Client: What is the target, and where is its site?

Consultant: It is the protein component of ribonuclease P, the enzyme that trims precursor tRNA, from the Bacteroidota/Chlorobiota group. The site spans two helical stretches and neighbouring loops. All structures and binding outcomes here are computed predictions, not measurements.

Client: The target sequence is: MSQKLPKSEILRSKKIIQELFQASSSFLYLYPLQIRWISGKAGNSESNTFPQVLFVVPKKKFKKAVLRNLLRRRLKEVYRKNKASFAEKLFQMQYLAIIYIAKEPLSYQEIEKSFCTLLSKETEPKKSE

The starting antibody Fv, numbered sequentially along each chain, is: VH: QVQLVESGPGLVQPSQSLSITCTVSGFSLTDNNIHWVRQSPGKGLEWLGVIFSGGKALYNAAFISRLSITKDNSKSQVFFKMNSLQPNDTAVYYCDRRRYGYRYGSYWGQGTLVTVSA VL: DVLMTQSPLSLPVSLGDQASISCRSSQTLQNPYGKANLEWYLQKPGQSPKLLIYKVSNRYYGVPDRFSGSGSGTDFTLKISRVEAEDLGVYYCFQMYGIPWTFGGGTKLEIK

Co-folded model of the target and the binder:
Amino acid sequence: MSQKLPKSEILRSKKIIQELFQASSSFLYLYPLQIRWISGKAGNSESNTFPQVLFVVPKKKFKKAVLRNLLRRRLKEVYRKNKASFAEKLFQMQYLAIIYIAKEPLSYQEIEKSFCTLLSKETEPKKSE
Amino acid sequence: QVQLVESGPGLVQPSQSLSITCTVSGFSLTDNNIHWVRQSPGKGLEWLGVIFSGGKALYNAAFISRLSITKDNSKSQVFFKMNSLQPNDTAVYYCDRRRYGYRYGSYWGQGTLVTVSA
Amino acid sequence: DVLMTQSPLSLPVSLGDQASISCRSSQTLQNPYGKANLEWYLQKPGQSPKLLIYKVSNRYYGVPDRFSGSGSGTDFTLKISRVEAEDLGVYYCFQMYGIPWTFGGGTKLEIK
Repeated sequence: MSQKLPKSEILRSKKIIQELFQASSSFLYLYPLQIRWISGKAGNSESNTFPQVLFVVPKKKFKKAVLRNLLRRRLKEVYRKNKASFAEKLFQMQYLAIIYIAKEPLSYQEIEKSFCTLLSKETEPKKSE
Repeated sequence: QVQLVESGPGLVQPSQSLSITCTVSGFSLTDNNIHWVRQSPGKGLEWLGVIFSGGKALYNAAFISRLSITKDNSKSQVFFKMNSLQPNDTAVYYCDRRRYGYRYGSYWGQGTLVTVSA
Repeated sequence: DVLMTQSPLSLPVSLGDQASISCRSSQTLQNPYGKANLEWYLQKPGQSPKLLIYKVSNRYYGVPDRFSGSGSGTDFTLKISRVEAEDLGVYYCFQMYGIPWTFGGGTKLEIK
């Protein structure tokens, strides 16, 4: 399974990005990360594919571009190295945002621990009634 | 009560397509993933794919060129279609509800035998 | 593909014996931040497989405490402390770490 992050997997659509950040969208968080996603639906020909992914480092929290670029690069590398290990979770998604939510710049290893723990986390199913 | 029942043709001619319907009750397909597994004397248990609650499917790469899994949530049915069957596709085919988290589990249907004549 | 190798293929026992079944993976099933997605199933004659153990060591609902799972990395074990007649059948391990997800070849637990 590939550890690449091809251009086709980079989320660019402004409309879809707006949808990802709606209050009703699926999300989980574990410091220093939040993830948000939209599940893939029937009728897509994109079986066995990773979601289109967006990496967010808020300008409000990090004024210097060099620091935002460093953190964004760390997010990308954590995702790239680990995406194959979480293919079941990731292949369910059509679109994914990985968002840095801490105020301080954390190490690759600290970010990786959070990402892997989030993707290993057993989410509660919706209550059946 | 949770139930999964596979319904298939029994006998298939070589090079033809196989269609199996998994009918579920006691739970909703919008909240559950349904996996497909087959069991044959030559290859044992093989995972074939899954349809996720959201409707996207994931396939075993060895089958992706000839396998399609779809569903109708309102009918509580999952549809398994595999093309170009050969005698070594003879197996018992199962659907399996899998859950994760605090309700972790795996609940299999009884299976349906599909024989591909030689 | 991750290859799952079970041993022994056949395990004859007397009732009341301890039984131990091994499952080995061709690559590690462990990430550093979580338990392996490794399961054990029992298939009794004429039945579909039934889940016994998930995530290496967790007993599924209704599974007696004489069943225990252990292991890490590439080596996993299912133990039955005192075999009962209803424990006879074929045991399979199953990994959900690497796609495609794969089963072991099975271990038949049978009366000697």

The first trial combines heavy-chain G54E, G55F and K56H in CDR-H2. What do the old residues touch?

Consultant: The glycines graze the target's Gly40 to Ala42. Lys56 rests against target Gly40 and Phe91 and hydrogen-bonds to Thr49 and the backbones of Thr49, Phe91 and Met93. Predicted binding is greatly reduced, with no reliable pose. Histidine probably cannot reach lysine's partners, though replacing the glycines could also crowd the loop. The starting design remains the template.

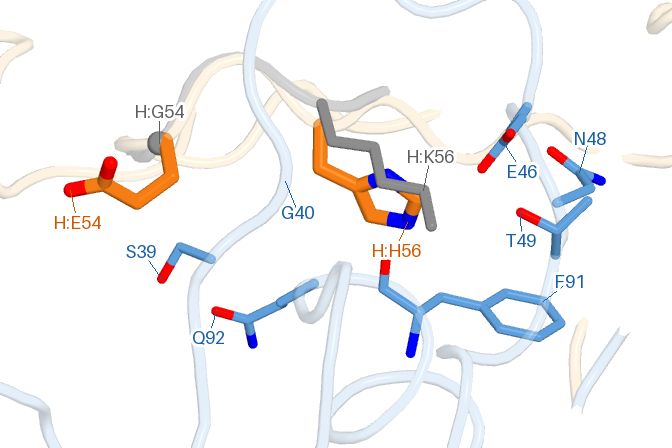
Heavy-chain K56H and G54E overlaid on the earlier pose near target Gly40, Thr49 and Phe91, with old side chains gray, new ones orange and target residues blue. The close-ups each come from a single predicted structure, whose polar contacts are dashed; the description keeps to bonds found in a majority of the models.

Client: What about heavy-chain G54A and Y102W with light-chain N31R?

Consultant: Beforehand, Gly54 skims target Gly40 to Ala42, Tyr102 skims Glu122 and Glu124, and Asn31 skims Phe86 and Ser120. Predicted binding is improved, and this becomes the template. Ala54 now meets target Ser39, while Trp102 contacts and hydrogen-bonds to Glu124. Arg31 lies against target Phe86, hydrogen-bonds to Ser85's backbone and forms a salt bridge with Glu88, although light-chain Tyr97 loses its hydrogen bond to Ser85. A long, positive side chain plausibly suits that spot, but no single mutation can take the credit.

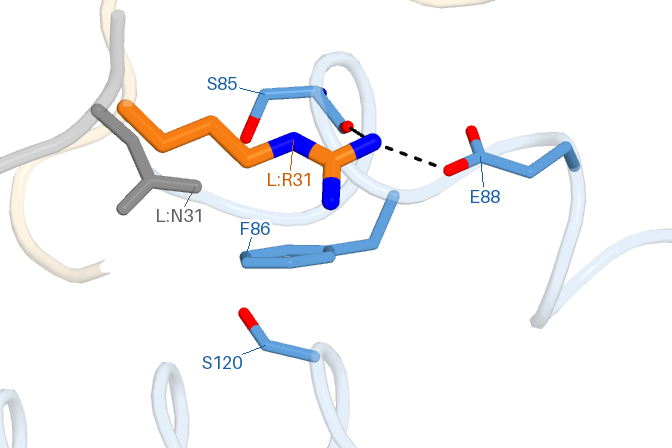
Light-chain N31R beside target Ser85, Phe86 and Glu88.

Client: And heavy-chain K56F, W102H and Y104R?

Consultant: Lys56 bonds to target Gly40, Thr49 and Phe91, Trp102 holds Glu124, and Tyr104 brushes Glu122. Predicted binding is sharply reduced, and the complex cannot be placed confidently. Phenylalanine's ring cannot donate lysine's hydrogen bonds, a likely cause, though the other mutations may contribute.

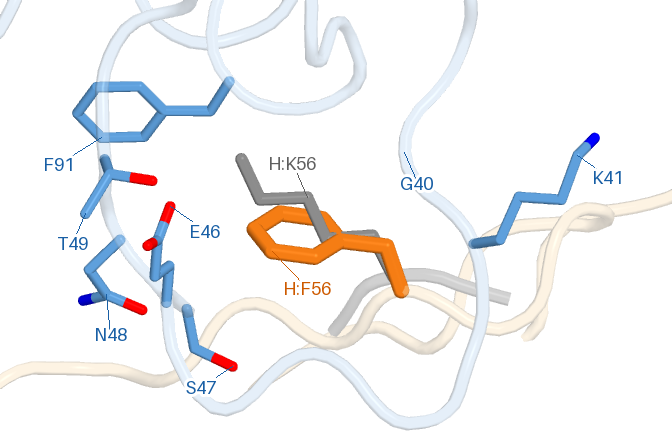
Heavy-chain K56F overlaid on the earlier pose near target Gly40, Thr49 and Phe91.

Client: What does heavy-chain R103K do in CDR-H3?

Consultant: Arg103 only grazes target Glu124. The swap leaves predicted binding essentially unchanged, so the template stays. Lys103 makes no lasting contact, suggesting a peripheral position.

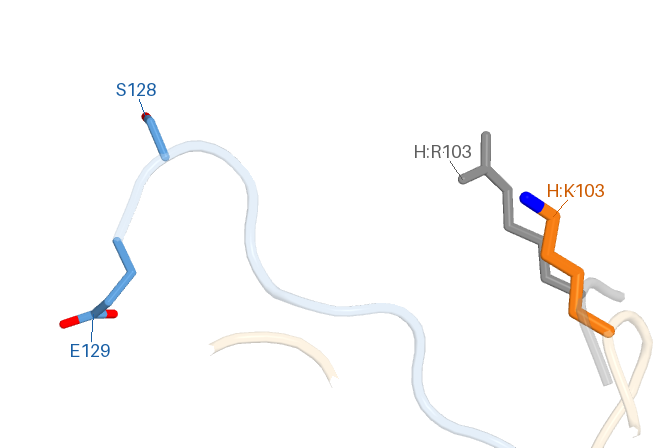
Heavy-chain R103K near target Ser128 and Glu129.

Client: How about heavy-chain Y100M?

Consultant: In the template, Tyr100 leans on target Glu122. Predicted binding is about the same, and the mutation is not kept. Met100 hydrogen-bonds to Glu122 through its own backbone, so the aromatic ring seems dispensable.

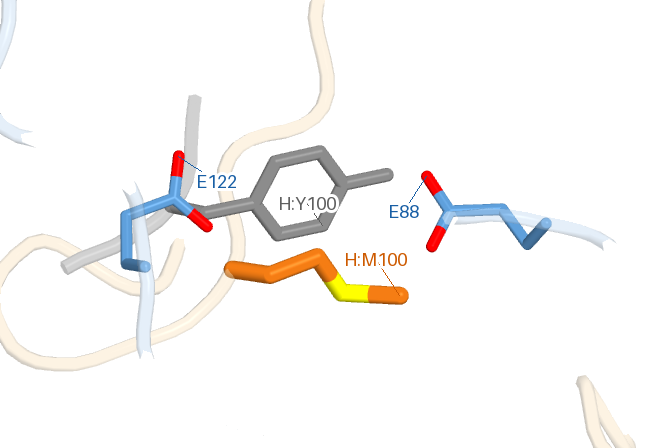
Heavy-chain Y100M with target Glu88 and Glu122.

Client: Suppose heavy-chain L58R and Y59K come with light-chain P32L?

Consultant: Leu58 sits against target Asn48 and Phe91. Tyr59 touches Ser47 and bonds through its backbone to Asn48, while Pro32 touches Cys116. This trial greatly reduces predicted binding and yields no trustworthy pose. Charges may fit poorly where leucine and tyrosine pack, and losing proline may loosen CDR-L1, but the effects cannot be separated.

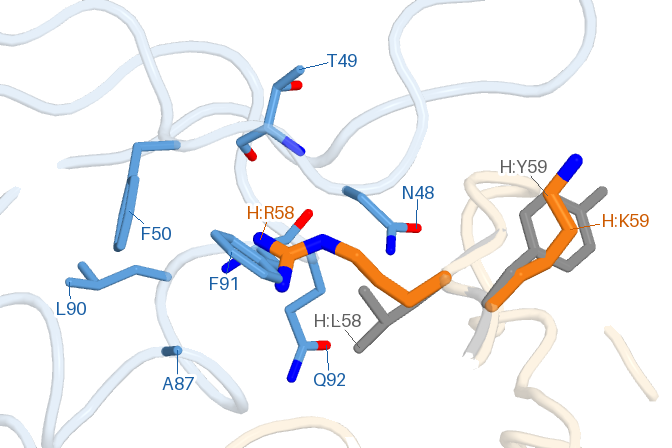
Heavy-chain L58R and Y59K overlaid on the earlier pose near target Asn48 and Phe91.

Client: What happens with heavy-chain W102D?

Consultant: Trp102 contacts and hydrogen-bonds to target Glu124. Predicted binding is effectively unchanged, and the template keeps tryptophan. Asp102 has no persistent partner, so the Glu124 contact apparently adds little. That points to Ala54 or Arg31 as the likelier source of the earlier gain.

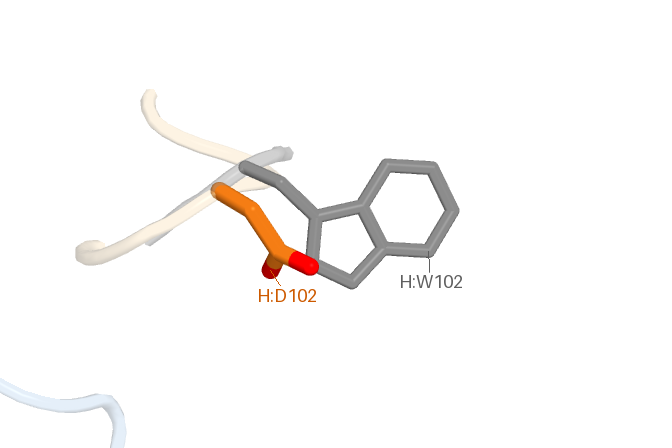
Heavy-chain W102D, with the old binder overlaid on the new pose and no target residue close enough to draw.

Client: And heavy-chain Y100F and G101Q with light-chain Y97V?

Consultant: Tyr100 touches target Glu122, Gly101 brushes Glu122 and Glu124, and Tyr97 rests on Ser85. Predicted binding holds roughly level, so none is carried forward. Phe100 and Gln101 find no stable contacts, and Val97 just reaches target Ala84 and Ser85. These positions appear tolerant.

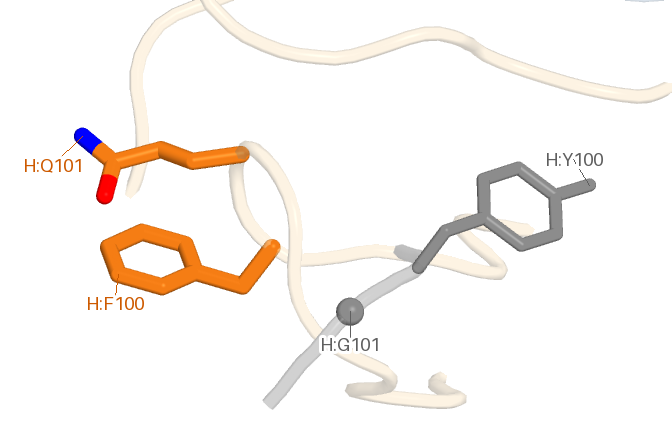
Heavy-chain Y100F and G101Q, with the old binder overlaid on the new pose and no target residue close enough to draw.

Client: What about heavy-chain A57R?

Consultant: Ala57's backbone hydrogen-bonds to target Ser47. With arginine, predicted binding is improved, and the mutation joins the template. Arg57 instead makes a backbone-to-backbone bond with target Asn48. The loop may settle differently, but the contacts do not explain why arginine helps.

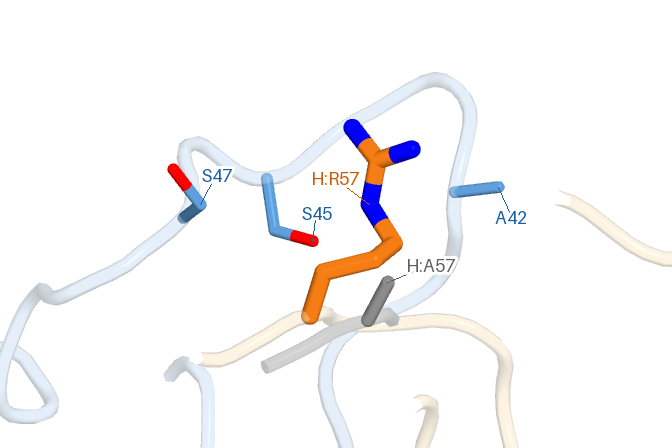
Heavy-chain A57R near target Ala42, Ser45 and Ser47.

Client: How does heavy-chain R103K fare on this template?

Consultant: Arg103 still only brushes target Glu124. Predicted binding is again about unchanged, and arginine stays. Lys103 skims target Glu122, and heavy-chain Trp102 picks up packing against Glu124. Either positive residue seems to serve.

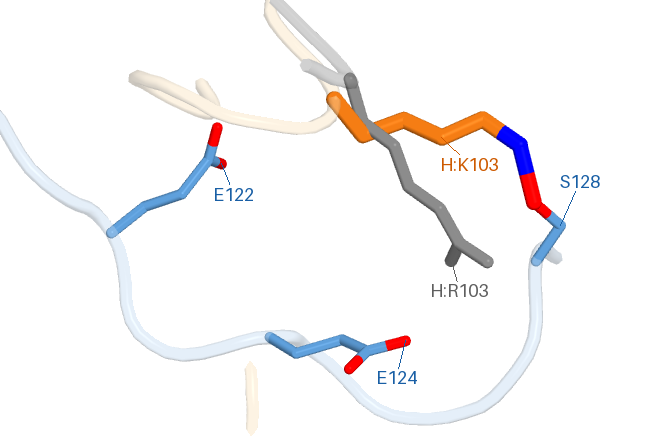
Heavy-chain R103K near target Glu122 and Glu124.

Client: And light-chain G34V in CDR-L1?

Consultant: Gly34 has no consistent contact with the target. The mutation improves predicted binding and enters the template. Val34 nestles against target Phe86, Cys116 and Ser120. Light-chain Arg31 gains packing against Ser85, while light-chain Tyr33 gives up Cys116. Valine probably fills a partly hydrophobic space that glycine leaves empty.

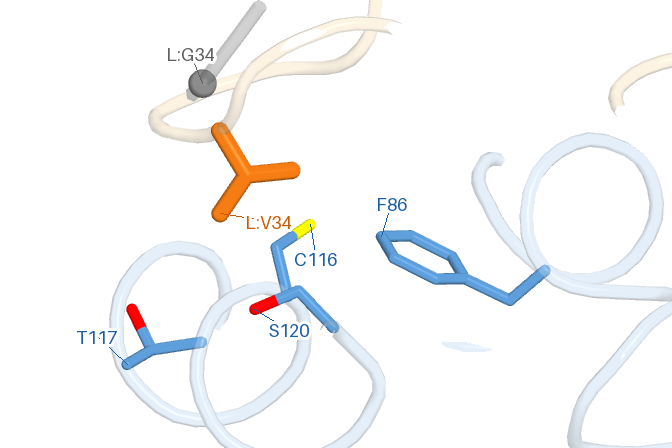
Light-chain G34V beside target Phe86, Cys116 and Ser120.

Client: What of heavy-chain Y59G with light-chain Y54T and Y60F?

Consultant: Tyr59 lies on target Ser47 and bonds through its backbone to Asn48. Neither light-chain tyrosine has a regular target contact. Predicted binding is reduced, so the template stands. Gly59 keeps the backbone bond but loses Ser47, heavy-chain Lys56 leaves target Ser45, and heavy-chain Ile64 leaves Asn48. The new light-chain residues remain uninvolved. Losing Tyr59's ring is the likeliest cause, though indirect light-chain effects are possible.

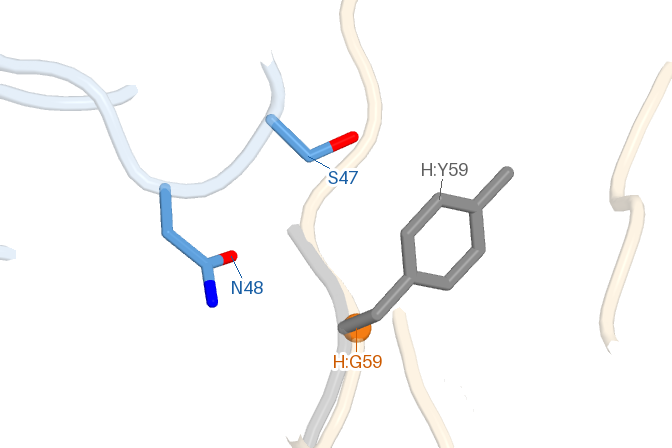
Heavy-chain Y59G beside target Ser47 and Asn48.

Client: How about heavy-chain F52L and Y104N with light-chain R31Y?

Consultant: Phe52 presses on target Phe91 and Gln92, and Tyr104 has no fixed partner. Arg31 contacts target Ser85 and Phe86 and bonds to Ser85's backbone. Predicted binding is heavily reduced, without a dependable pose. Leucine offers less packing surface and tyrosine lacks arginine's flexibility and charge, but the blame cannot be assigned to one mutation.

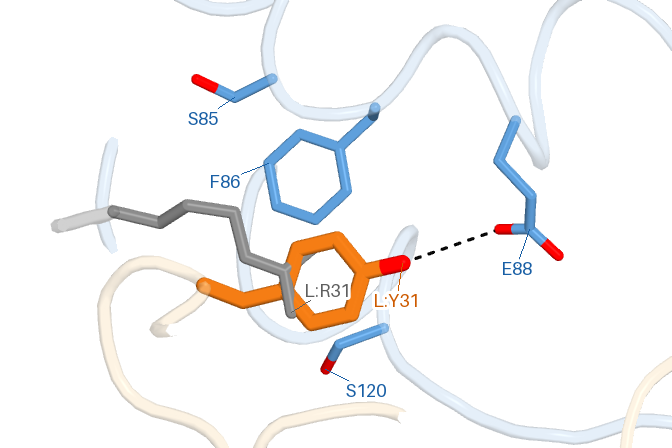
Light-chain R31Y overlaid on the earlier pose near target Ser85, Phe86 and Glu88.

Client: What does heavy-chain G101Y do?

Consultant: Gly101 lightly touches target Thr123 and Glu124. Predicted binding is largely unchanged, and glycine stays. Tyr101 does lie against target Glu124 and Pro125, but this loop near the target's C-terminus may be too mobile to reward packing.

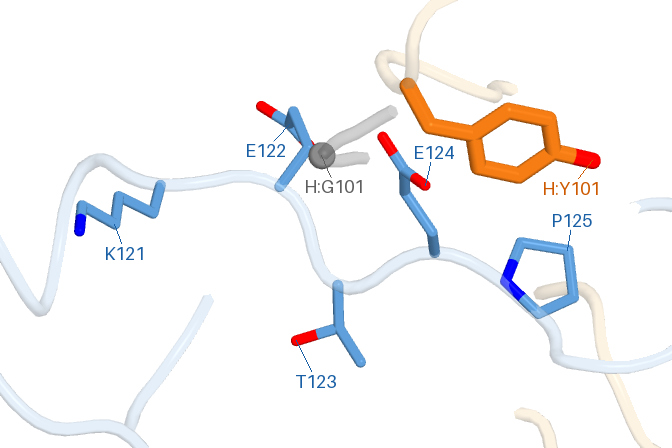
Heavy-chain G101Y beside target Glu124 and Pro125.

Client: And heavy-chain G55M?

Consultant: Gly55 skims target Gly40 to Ala42. Methionine reduces predicted binding and is not kept. Met55 merely grazes target Ser45. Heavy-chain Arg57 gains a bond to Ser45's backbone, but heavy-chain Lys56 loses both its packing and its backbone bond with Gly40. A bulky side chain probably pushes the loops apart, which would also fit the earlier trial containing G55F.

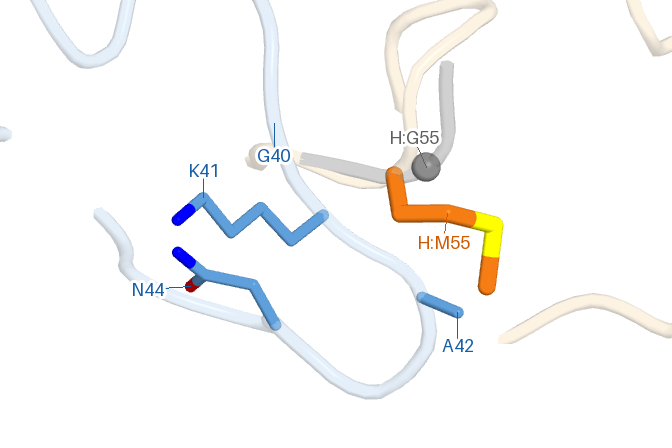
Heavy-chain G55M near target Gly40, Lys41 and Ala42.

Client: Which design is best overall?

Consultant: The template carrying heavy-chain G54A, A57R and Y102W with light-chain N31R and G34V. Its predicted binding is greatly improved over the start, and its modelled interface is confident.

Its sequence is: VH: QVQLVESGPGLVQPSQSLSITCTVSGFSLTDNNIHWVRQSPGKGLEWLGVIFSAGKRLYNAAFISRLSITKDNSKSQVFFKMNSLQPNDTAVYYCDRRRYGWRYGSYWGQGTLVTVSA VL: DVLMTQSPLSLPVSLGDQASISCRSSQTLQRPYVKANLEWYLQKPGQSPKLLIYKVSNRYYGVPDRFSGSGSGTDFTLKISRVEAEDLGVYYCFQMYGIPWTFGGGTKLEIK

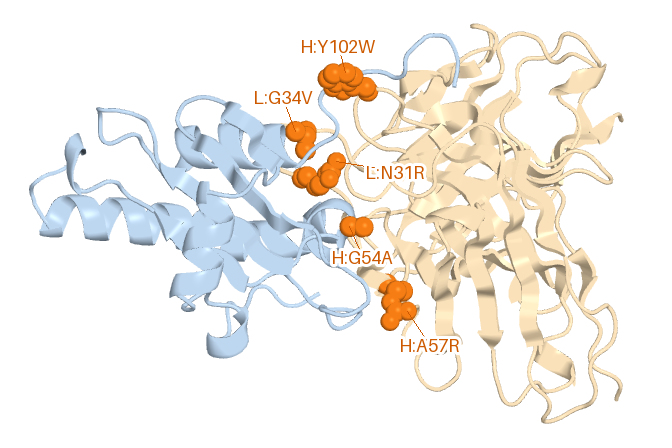
The final complex, with the target pale blue, the binder pale orange and side chains that differ from the start as orange spheres.

Client: So what does this target want from a binder?

Consultant: The predictions favor a grip built around CDR-H2 and CDR-L1. On the heavy chain, that means Lys56 donating hydrogen bonds to target Thr49, Phe91 and Met93, with Phe52 and Leu58 packing against Phe91 and Tyr59 against Ser47. The evidence for these comes from combined mutations. Small Ala54, Gly55 and Arg57 complete the favored loop.

On the light chain, they favor compact, hydrophobic Val34 against target Phe86 and Cys116, and probably long, hydrogen-bonding Arg31 beside Ser85. Pro32 and Tyr33 cover the helix around target Glu112, while Asn37, Met96 and Trp101 meet Glu88.

Changes at heavy-chain positions 100 to 103 bring little predicted benefit. The predictions argue against bulk at heavy-chain position 55 and, less directly, against replacing Lys56 with a ring, putting charges at 58 and 59, or stripping away Tyr59's side chain.